Side-chain changes in a minibinder against Porphyromonas LolA

A loop tyrosine, the lone aromatic residue of the modelled site, lay among hydrophobic and acidic side chains on LolA, the outer membrane lipoprotein carrier protein of Porphyromonas. Variants of a three-helix, 70-residue minibinder were compared at this site. All structures and binding outcomes were computational, predicted rather than measured.

Target sequence: MMKIQRWLLALLPLLLAFSAEAQEQTLQKAKRYLDASKGLQIEYQLTIGEDSEQGSYYALGEDFCLESPSIRAWHQGGNLWVYIPQNGEVNLTQPYKEDLLELNPLLNLNRISAKTFNLKESTTGAVTTIKATPKQKEEIEWLEVHLNSQCEPLSMRVKQRSISVPIVLKVTKLRQSATAQMKQKGFFRFDANKLPGVTVIDLR

Starting binder: SLREKAKPQVKKYRKQKPVMENKDDMMVHIFILKIVLKRLIAEGDPANEKVIKQIEELIEDYYKKINERN

Backbone model:
């Protein structure tokens, strides 16, 4: 049986801390792609079981809008307008900031840190995967983000306790810039004139 | 019994029933319901206990529909 020097055993907690810091650094690099201070344009495919749709998310600072067959949403000034095309209704709410992260699964990456999740990093080929599991029980059972060699998010899988299959998001476009249209006043504002006949339901 | 104090539009919204829609549509409804639920819980008014329960049940019904189609 090989003897282990006692001073080597004192190094194990330090080595584990360095490993956790390295995994946190990879996660922070991935999160930087979600910075919207100069603009953010994300196109994606969202899949839940056999149901799939494509959507777009545009943000500038704290303002954003989102569009897909299931939803159009506008967030500005702490107000969130949600249009559900099938119902012909717009629901107006005042969500907490953390609730806004659930509109697009990729934004859930901003909820993940080594403080509240156990992180495991692995690399297969050119893809790095960070798997996150919560330290305390919550709705997210696990989350995987898949990164390219530049730590740019390629896709994400989220397993929620309440849903029997993972929610899968595949990124088809990611650009950290604002178009001329995004810089125009009103781009992130709900405009009832563009949806004639719609009923606004104030749920605030 | 106490009268419900939630806004009329919230009371109306909680009474909708889940429909046979794709999972993406159902997740939007769950998202809206969770926002309303969190606000009612944070207010802490005992008069809203019935509305809170009804919203929780509606969210559960949406989750059941999502899981039935997997």
């Amino acid at each position: 049986m090989m003897k282990i020097q006692r001073w080597l055993l004192a190094l194990l907690p330090l080595l584990l801390a360095f490993s956790a810091e390295a995994q946190e650094q990879t996660l922070q690099k991935a999160k930087r792609y979600l910075d919207a201070s100069k603009g953010l344009q994300i196109e994606y495919q969202l899949t839940i079981g056999e149901d799939s749709e494509q959507g777009s998310y545009y943000a500038l600072g704290e303002d954003f809008c989102l569009e897909s067959p299931s939803i159009r949403a506008w967030h500005q000034g702490g107000n969130l307008w949600v249009y559900i095309p099938q119902n012909g209704e717009v629901n107006l709410t005042q969500p907490y900031k953390e609730d806004l992260l659930e509109l697009n699964p990729l934004l859930n990456l901003n909820r993940i840190s080594a403080k509240t999740f156990n992180l495991k990093e692995s690399t297969t080929g050119a893809v790095t995967t960070i798997k996150a599991t919560p330290k305390q029980k919550e709705e997210i059972e696990w989350l995987e983000v898949h990164l390219n060699s530049q730590c740019e998010p390629l896709s994400m899988r989220v397993k929620q306790r309440s849903i029997s299959v993972p929610i899968v998001l595949k990124v088809t476009k990611l650009r950290q810039s604002a178009t001329a249209q995004m810089k125009q006043k009103g781009f992130f504002r709900f405009d009832a004139n563009k949806l004639p006949g719609v009923t606004v339901i104030d749920l605030r | 019994s106490l009268r419900e104090k939630a806004k009329p539009q919230v009371k109306k919204y909680r009474k909708q029933k889940p429909v046979m829609e794709n999972k993406d549509d159902m997740m939007v409804h769950i998202f809206i319901l969770k926002i309303v639920l969190k606000r009612l819980i944070a207010e802490g008014d005992p008069a809203n206990e019935k509305v809170i329960k009804q919203i929780e049940e509606l969210i559960e019904d949406y989750y059941k529909k999502i899981n039935e189609r997997n």

Each design was made from, and compared with, the best so far, called the baseline. Below, target residues are marked as LolA's, and all others belong to the binder.

The design combining F31S, I32V and K38L in helix 2 ranked far worse than the start. F31 had rested against LolA L80, E102 and L103, I32 against LolA V82, I84 and N91, and K38 had formed a salt bridge with LolA D99. The variant could not be placed reliably. Lost hydrophobic bulk and charge pairing were plausible causes, but could not be separated.

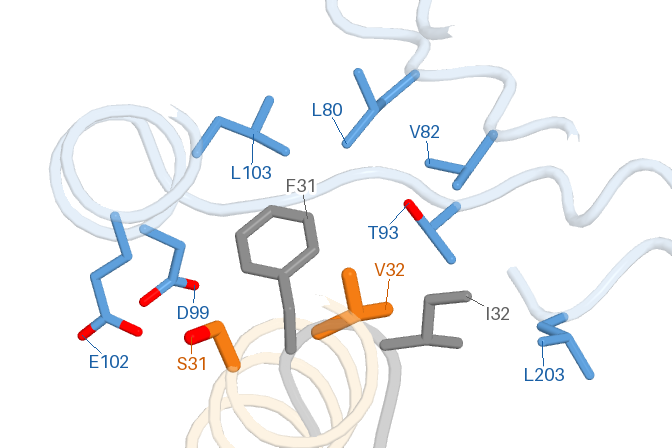
F31S and I32V overlaid on the earlier pose, with old side chains gray, new ones orange and LolA residues, including L80, V82 and L103, blue. The close-ups each come from a single predicted structure, whose polar contacts are dashed; the text follows the consensus of the predictions, so the two can differ.

Together, K23N and R39H were strongly favored by the calculation. Early in helix 2, N23 traded lysine's salt bridge with LolA D51 for hydrogen bonds to that residue and the LolA I48 backbone. H39 left LolA R204 and hydrogen-bonded to LolA's Q94 backbone and loop tyrosine, Y96. Shorter polar side chains may have fitted these spots better, though neither change was tested alone. Both entered the baseline.

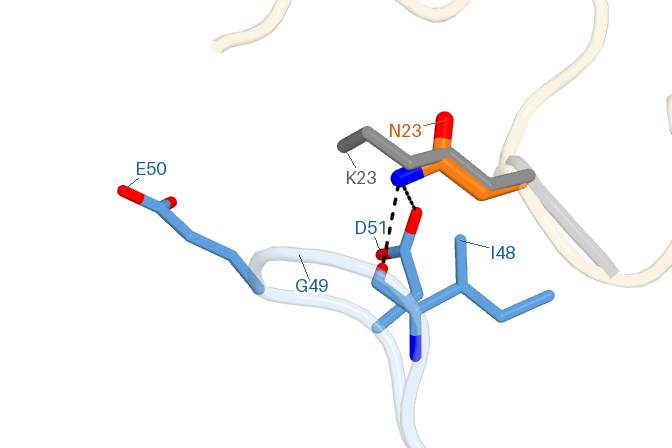
K23N beside LolA I48, G49, E50 and D51.

V19T with H39R was predicted to impair binding. Position 19, in helix 1, made no lasting target contact either way. R39 kept the bond to the LolA Q94 backbone but lost that to LolA Y96, while L2 and K5 left LolA L203. Arginine may have fitted less well, although an indirect effect of T19 remained possible.

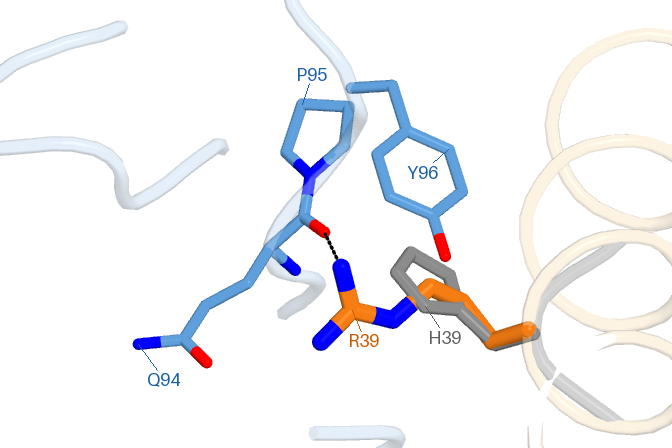
H39R beside LolA Q94, P95 and Y96.

With Q9L, H39K and Y63E, the design ranked better. L9 gave up glutamine's contact with LolA I201 and only grazed the target. K39 held the LolA Q94 backbone but lacked histidine's bond to LolA Y96. In helix 3, E63 added a hydrogen bond to LolA S162, despite the like charge of LolA E139 nearby. K12 and Q16 also reached LolA N87, so the benefit may have been partly indirect. All three changes joined the baseline.

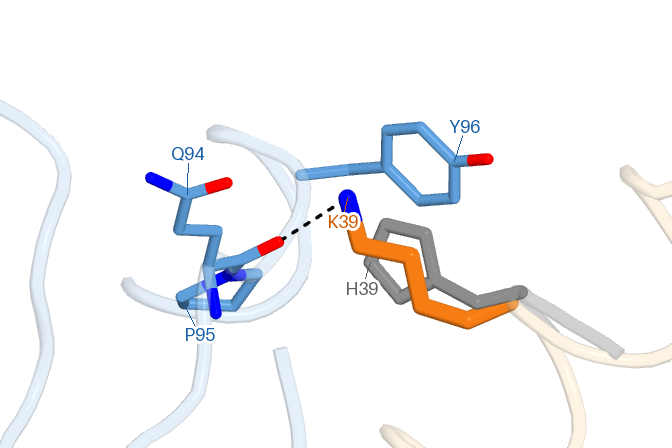
H39K beside LolA Q94, P95 and Y96.

L9Q, D24H and K39H were disfavored as a set. H24 removed a negative charge near LolA E53 and bonded to the backbone of LolA L46 and D51, while Q9 and H39 recovered their earlier contacts. These apparent gains did not explain the result, though the departure of K12 and Q16 from LolA N87 may have contributed.

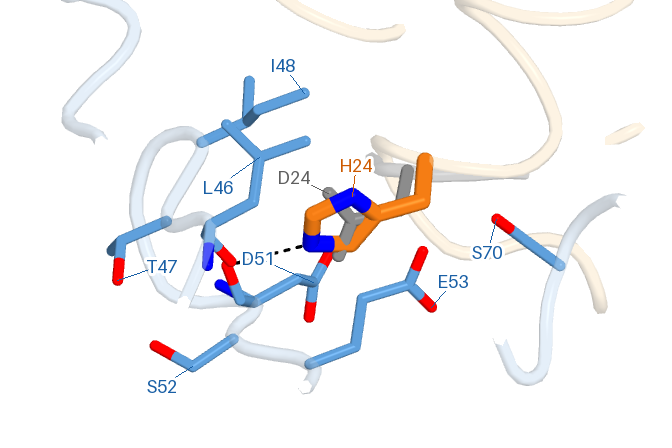
D24H among LolA L46, I48, D51 and E53.

A design carrying K12Y, F31R and I35F ranked worse. Y12 lost the salt bridge to LolA E89. R31 bonded to the LolA E102 backbone but abandoned LolA L80 and L103, which the larger F35 now reached. Placing a charge beside those leucines, or breaking the salt bridge, could have accounted for the decline.

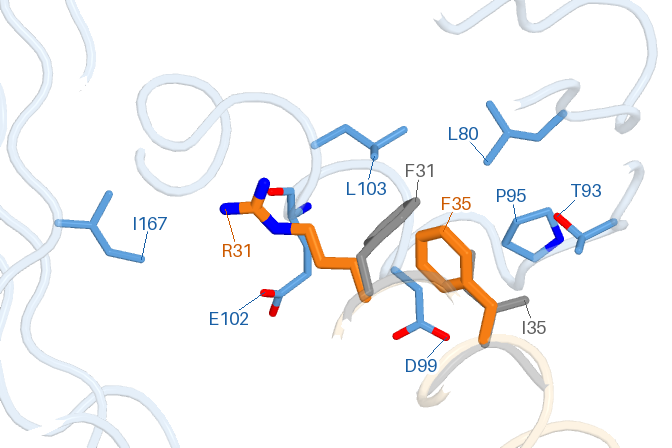
I35F and F31R near LolA L80, P95, E102 and L103.

K5R, A42V and N67E left the ranking about the same. R5 added a bond to the LolA R204 backbone and V42 settled against LolA Y96, whereas E67 lost asparagine's hydrogen bonds to LolA S162 and S164. Gains and losses may have cancelled, and the baseline was kept.

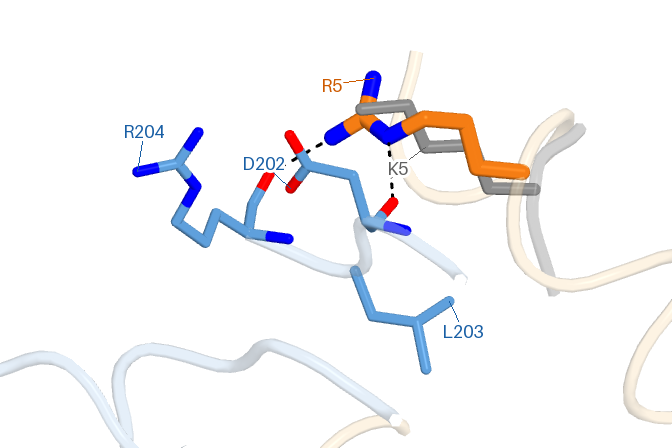
K5R beside LolA D202, L203 and R204.

For L9M, E63Y and N67D, predicted binding was essentially unchanged. M9, like leucine, scarcely met the target. Y63 shed both the bond to LolA S162 and the like-charge approach to LolA E139, perhaps an even trade. D67, close to asparagine in shape, still bonded to LolA S164.

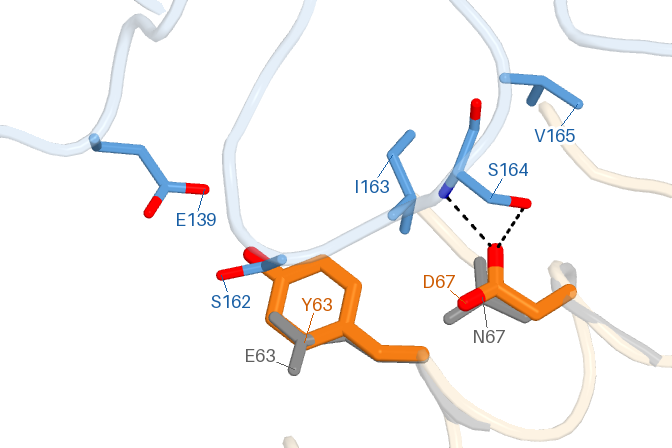
N67D and E63Y near LolA E139, S162, I163 and S164.

The pair A42Y and R69W ranked level with the baseline. Y42 lay against LolA Y96, which alanine had hardly reached, while W69 lost the salt bridge to LolA D51 and found no stable partner. The aromatic contact may have offset that loss.

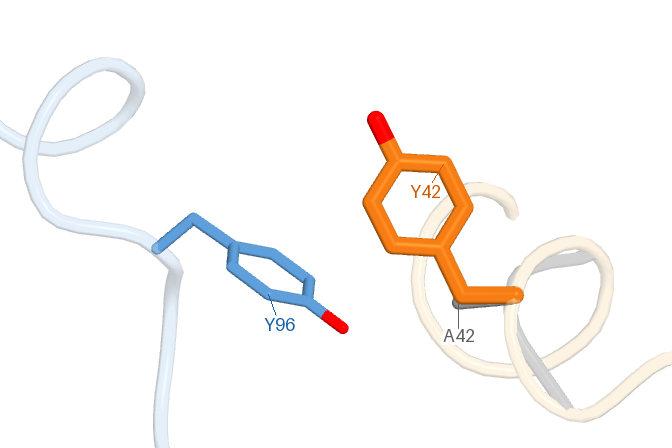
A42Y beside LolA Y96.

Introducing Y13R, N23H and I35M was predicted to impair binding. R13 formed a salt bridge with LolA E89 where tyrosine had made a hydrogen bond. H23 retained LolA D51 but lost the bond to the LolA I48 backbone, and M35 shifted from LolA T93 and P95 to LolA L80 and D99. The compact amide at 23 or the branched side chain at 35 may have been the better fit.

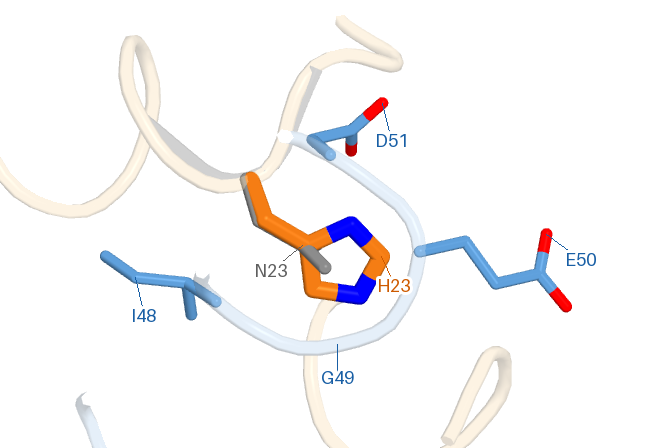
N23H beside LolA I48, G49, E50 and D51.

K39H plus E63Y was neither favored nor disfavored. H39 reproduced lysine's contacts with LolA Q94 and Y96, and Y63 lay against LolA S162 and I163 without glutamate's hydrogen bond. This design differed from the previous baseline only by Q9L, hinting that leucine had contributed to the earlier gain, although its sparse contacts did not show how.

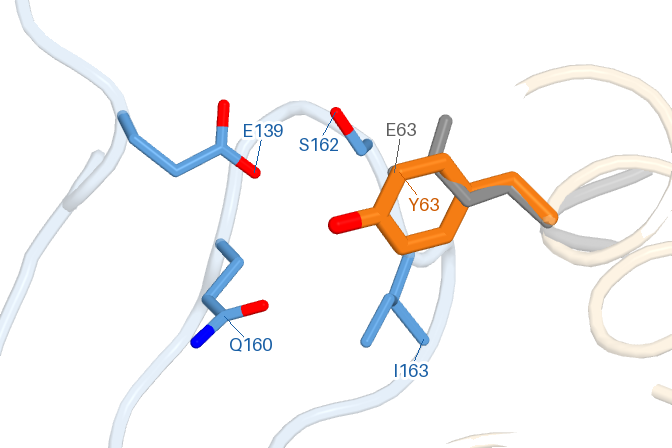
E63Y near LolA E139, Q160, S162 and I163.

With L2F, D25N and N67D, the ranking hardly moved. F2 extended leucine's contact with LolA L203 to LolA R204, N25 added a hydrogen bond to LolA Q86, and D67 lost the bond to the LolA S162 backbone. The added contacts brought no net predicted benefit.

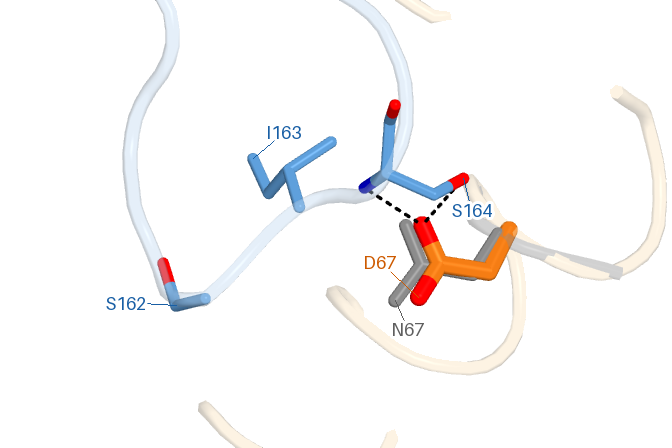
N67D beside LolA S162, I163 and S164.

The changes Y13N, V28K and K39L were strongly disfavored. In the baseline, Y13 had bonded to LolA E89 and N91, V28 had nestled against LolA S70, I71 and I84, and K39 had held the LolA Q94 backbone. No dependable model of the complex emerged. Forcing a long, charged lysine against the isoleucines was a likely cause, but it was not isolated.

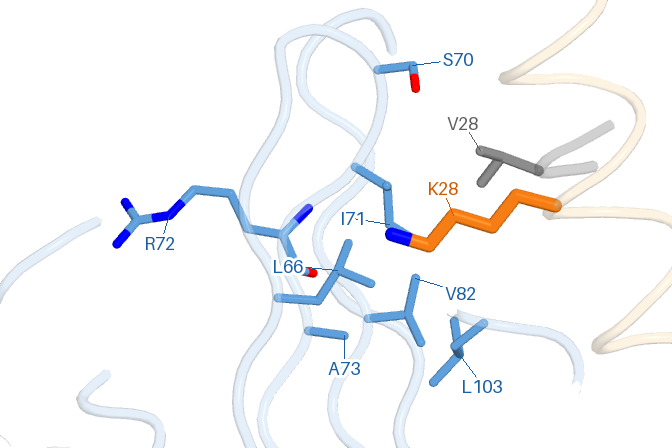
V28K overlaid on the earlier pose, near LolA S70, I71, V82 and L103.

L9V, V28I and F31Y made little difference to predicted binding. V9 met LolA I201 and L203, and I28 kept valine's contacts with LolA I71 and I84. Y31 stayed on LolA L80 and L103 while adding a bond to the LolA D99 backbone. This patch appeared to accept changes that preserved aliphatic character at 28 and a ring at 31.

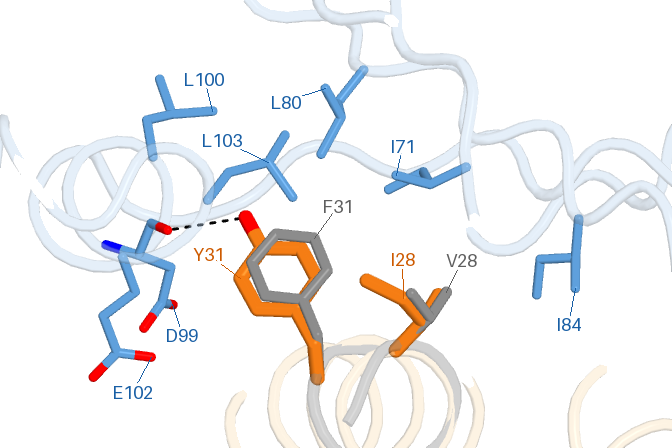
F31Y and V28I among LolA I71, L80, I84, D99 and L103.

A design with I35V, K39L and N67D ranked about equal to the baseline. V35 preserved isoleucine's contacts with LolA T93 and P95, and D67 stayed bonded to LolA S164. L39 lost the bond to the LolA Q94 backbone and merely brushed that loop, suggesting that the bond was dispensable.

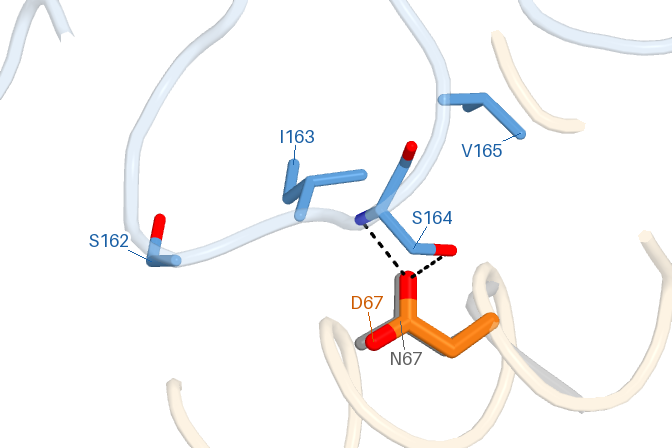
N67D beside LolA S162, I163, S164 and V165.

The best design overall carried Q9L, K23N, R39K and Y63E relative to the start. It ranked far better than the starting binder, and its interface was predicted with confidence.

Its sequence: SLREKAKPLVKKYRKQKPVMENNDDMMVHIFILKIVLKKLIAEGDPANEKVIKQIEELIEDYEKKINERN

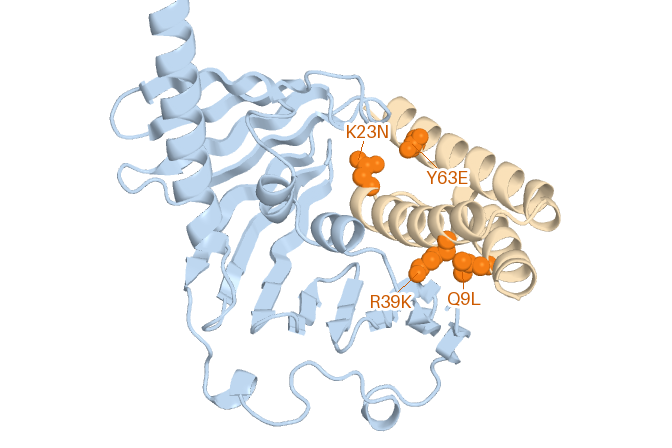
The whole final complex, with LolA pale blue, the binder pale orange and side chains that differ from the start as orange spheres.

Overall, the predictions favored a hydrophobic face on helix 2: valine or isoleucine at 28 against LolA I71 and I84, an aromatic ring at 31 against LolA L80 and L103, and branched aliphatic residues at 32 and 35. Around it, the best design used polar contacts, with N23 bonded to LolA I48 and D51, K38 paired with LolA D99, and K12, Y13 and Q16 engaging LolA N87, E89 and N91. Asparagine or aspartate at 67 suited LolA S164, while positions 39, 42 and 63 tolerated varied side chains. Because changes came in groups, these preferences remained inferences. The calculations argued most against a charge at 28 or 31, and against stripping bulk from the hydrophobic face together with the K38 salt bridge.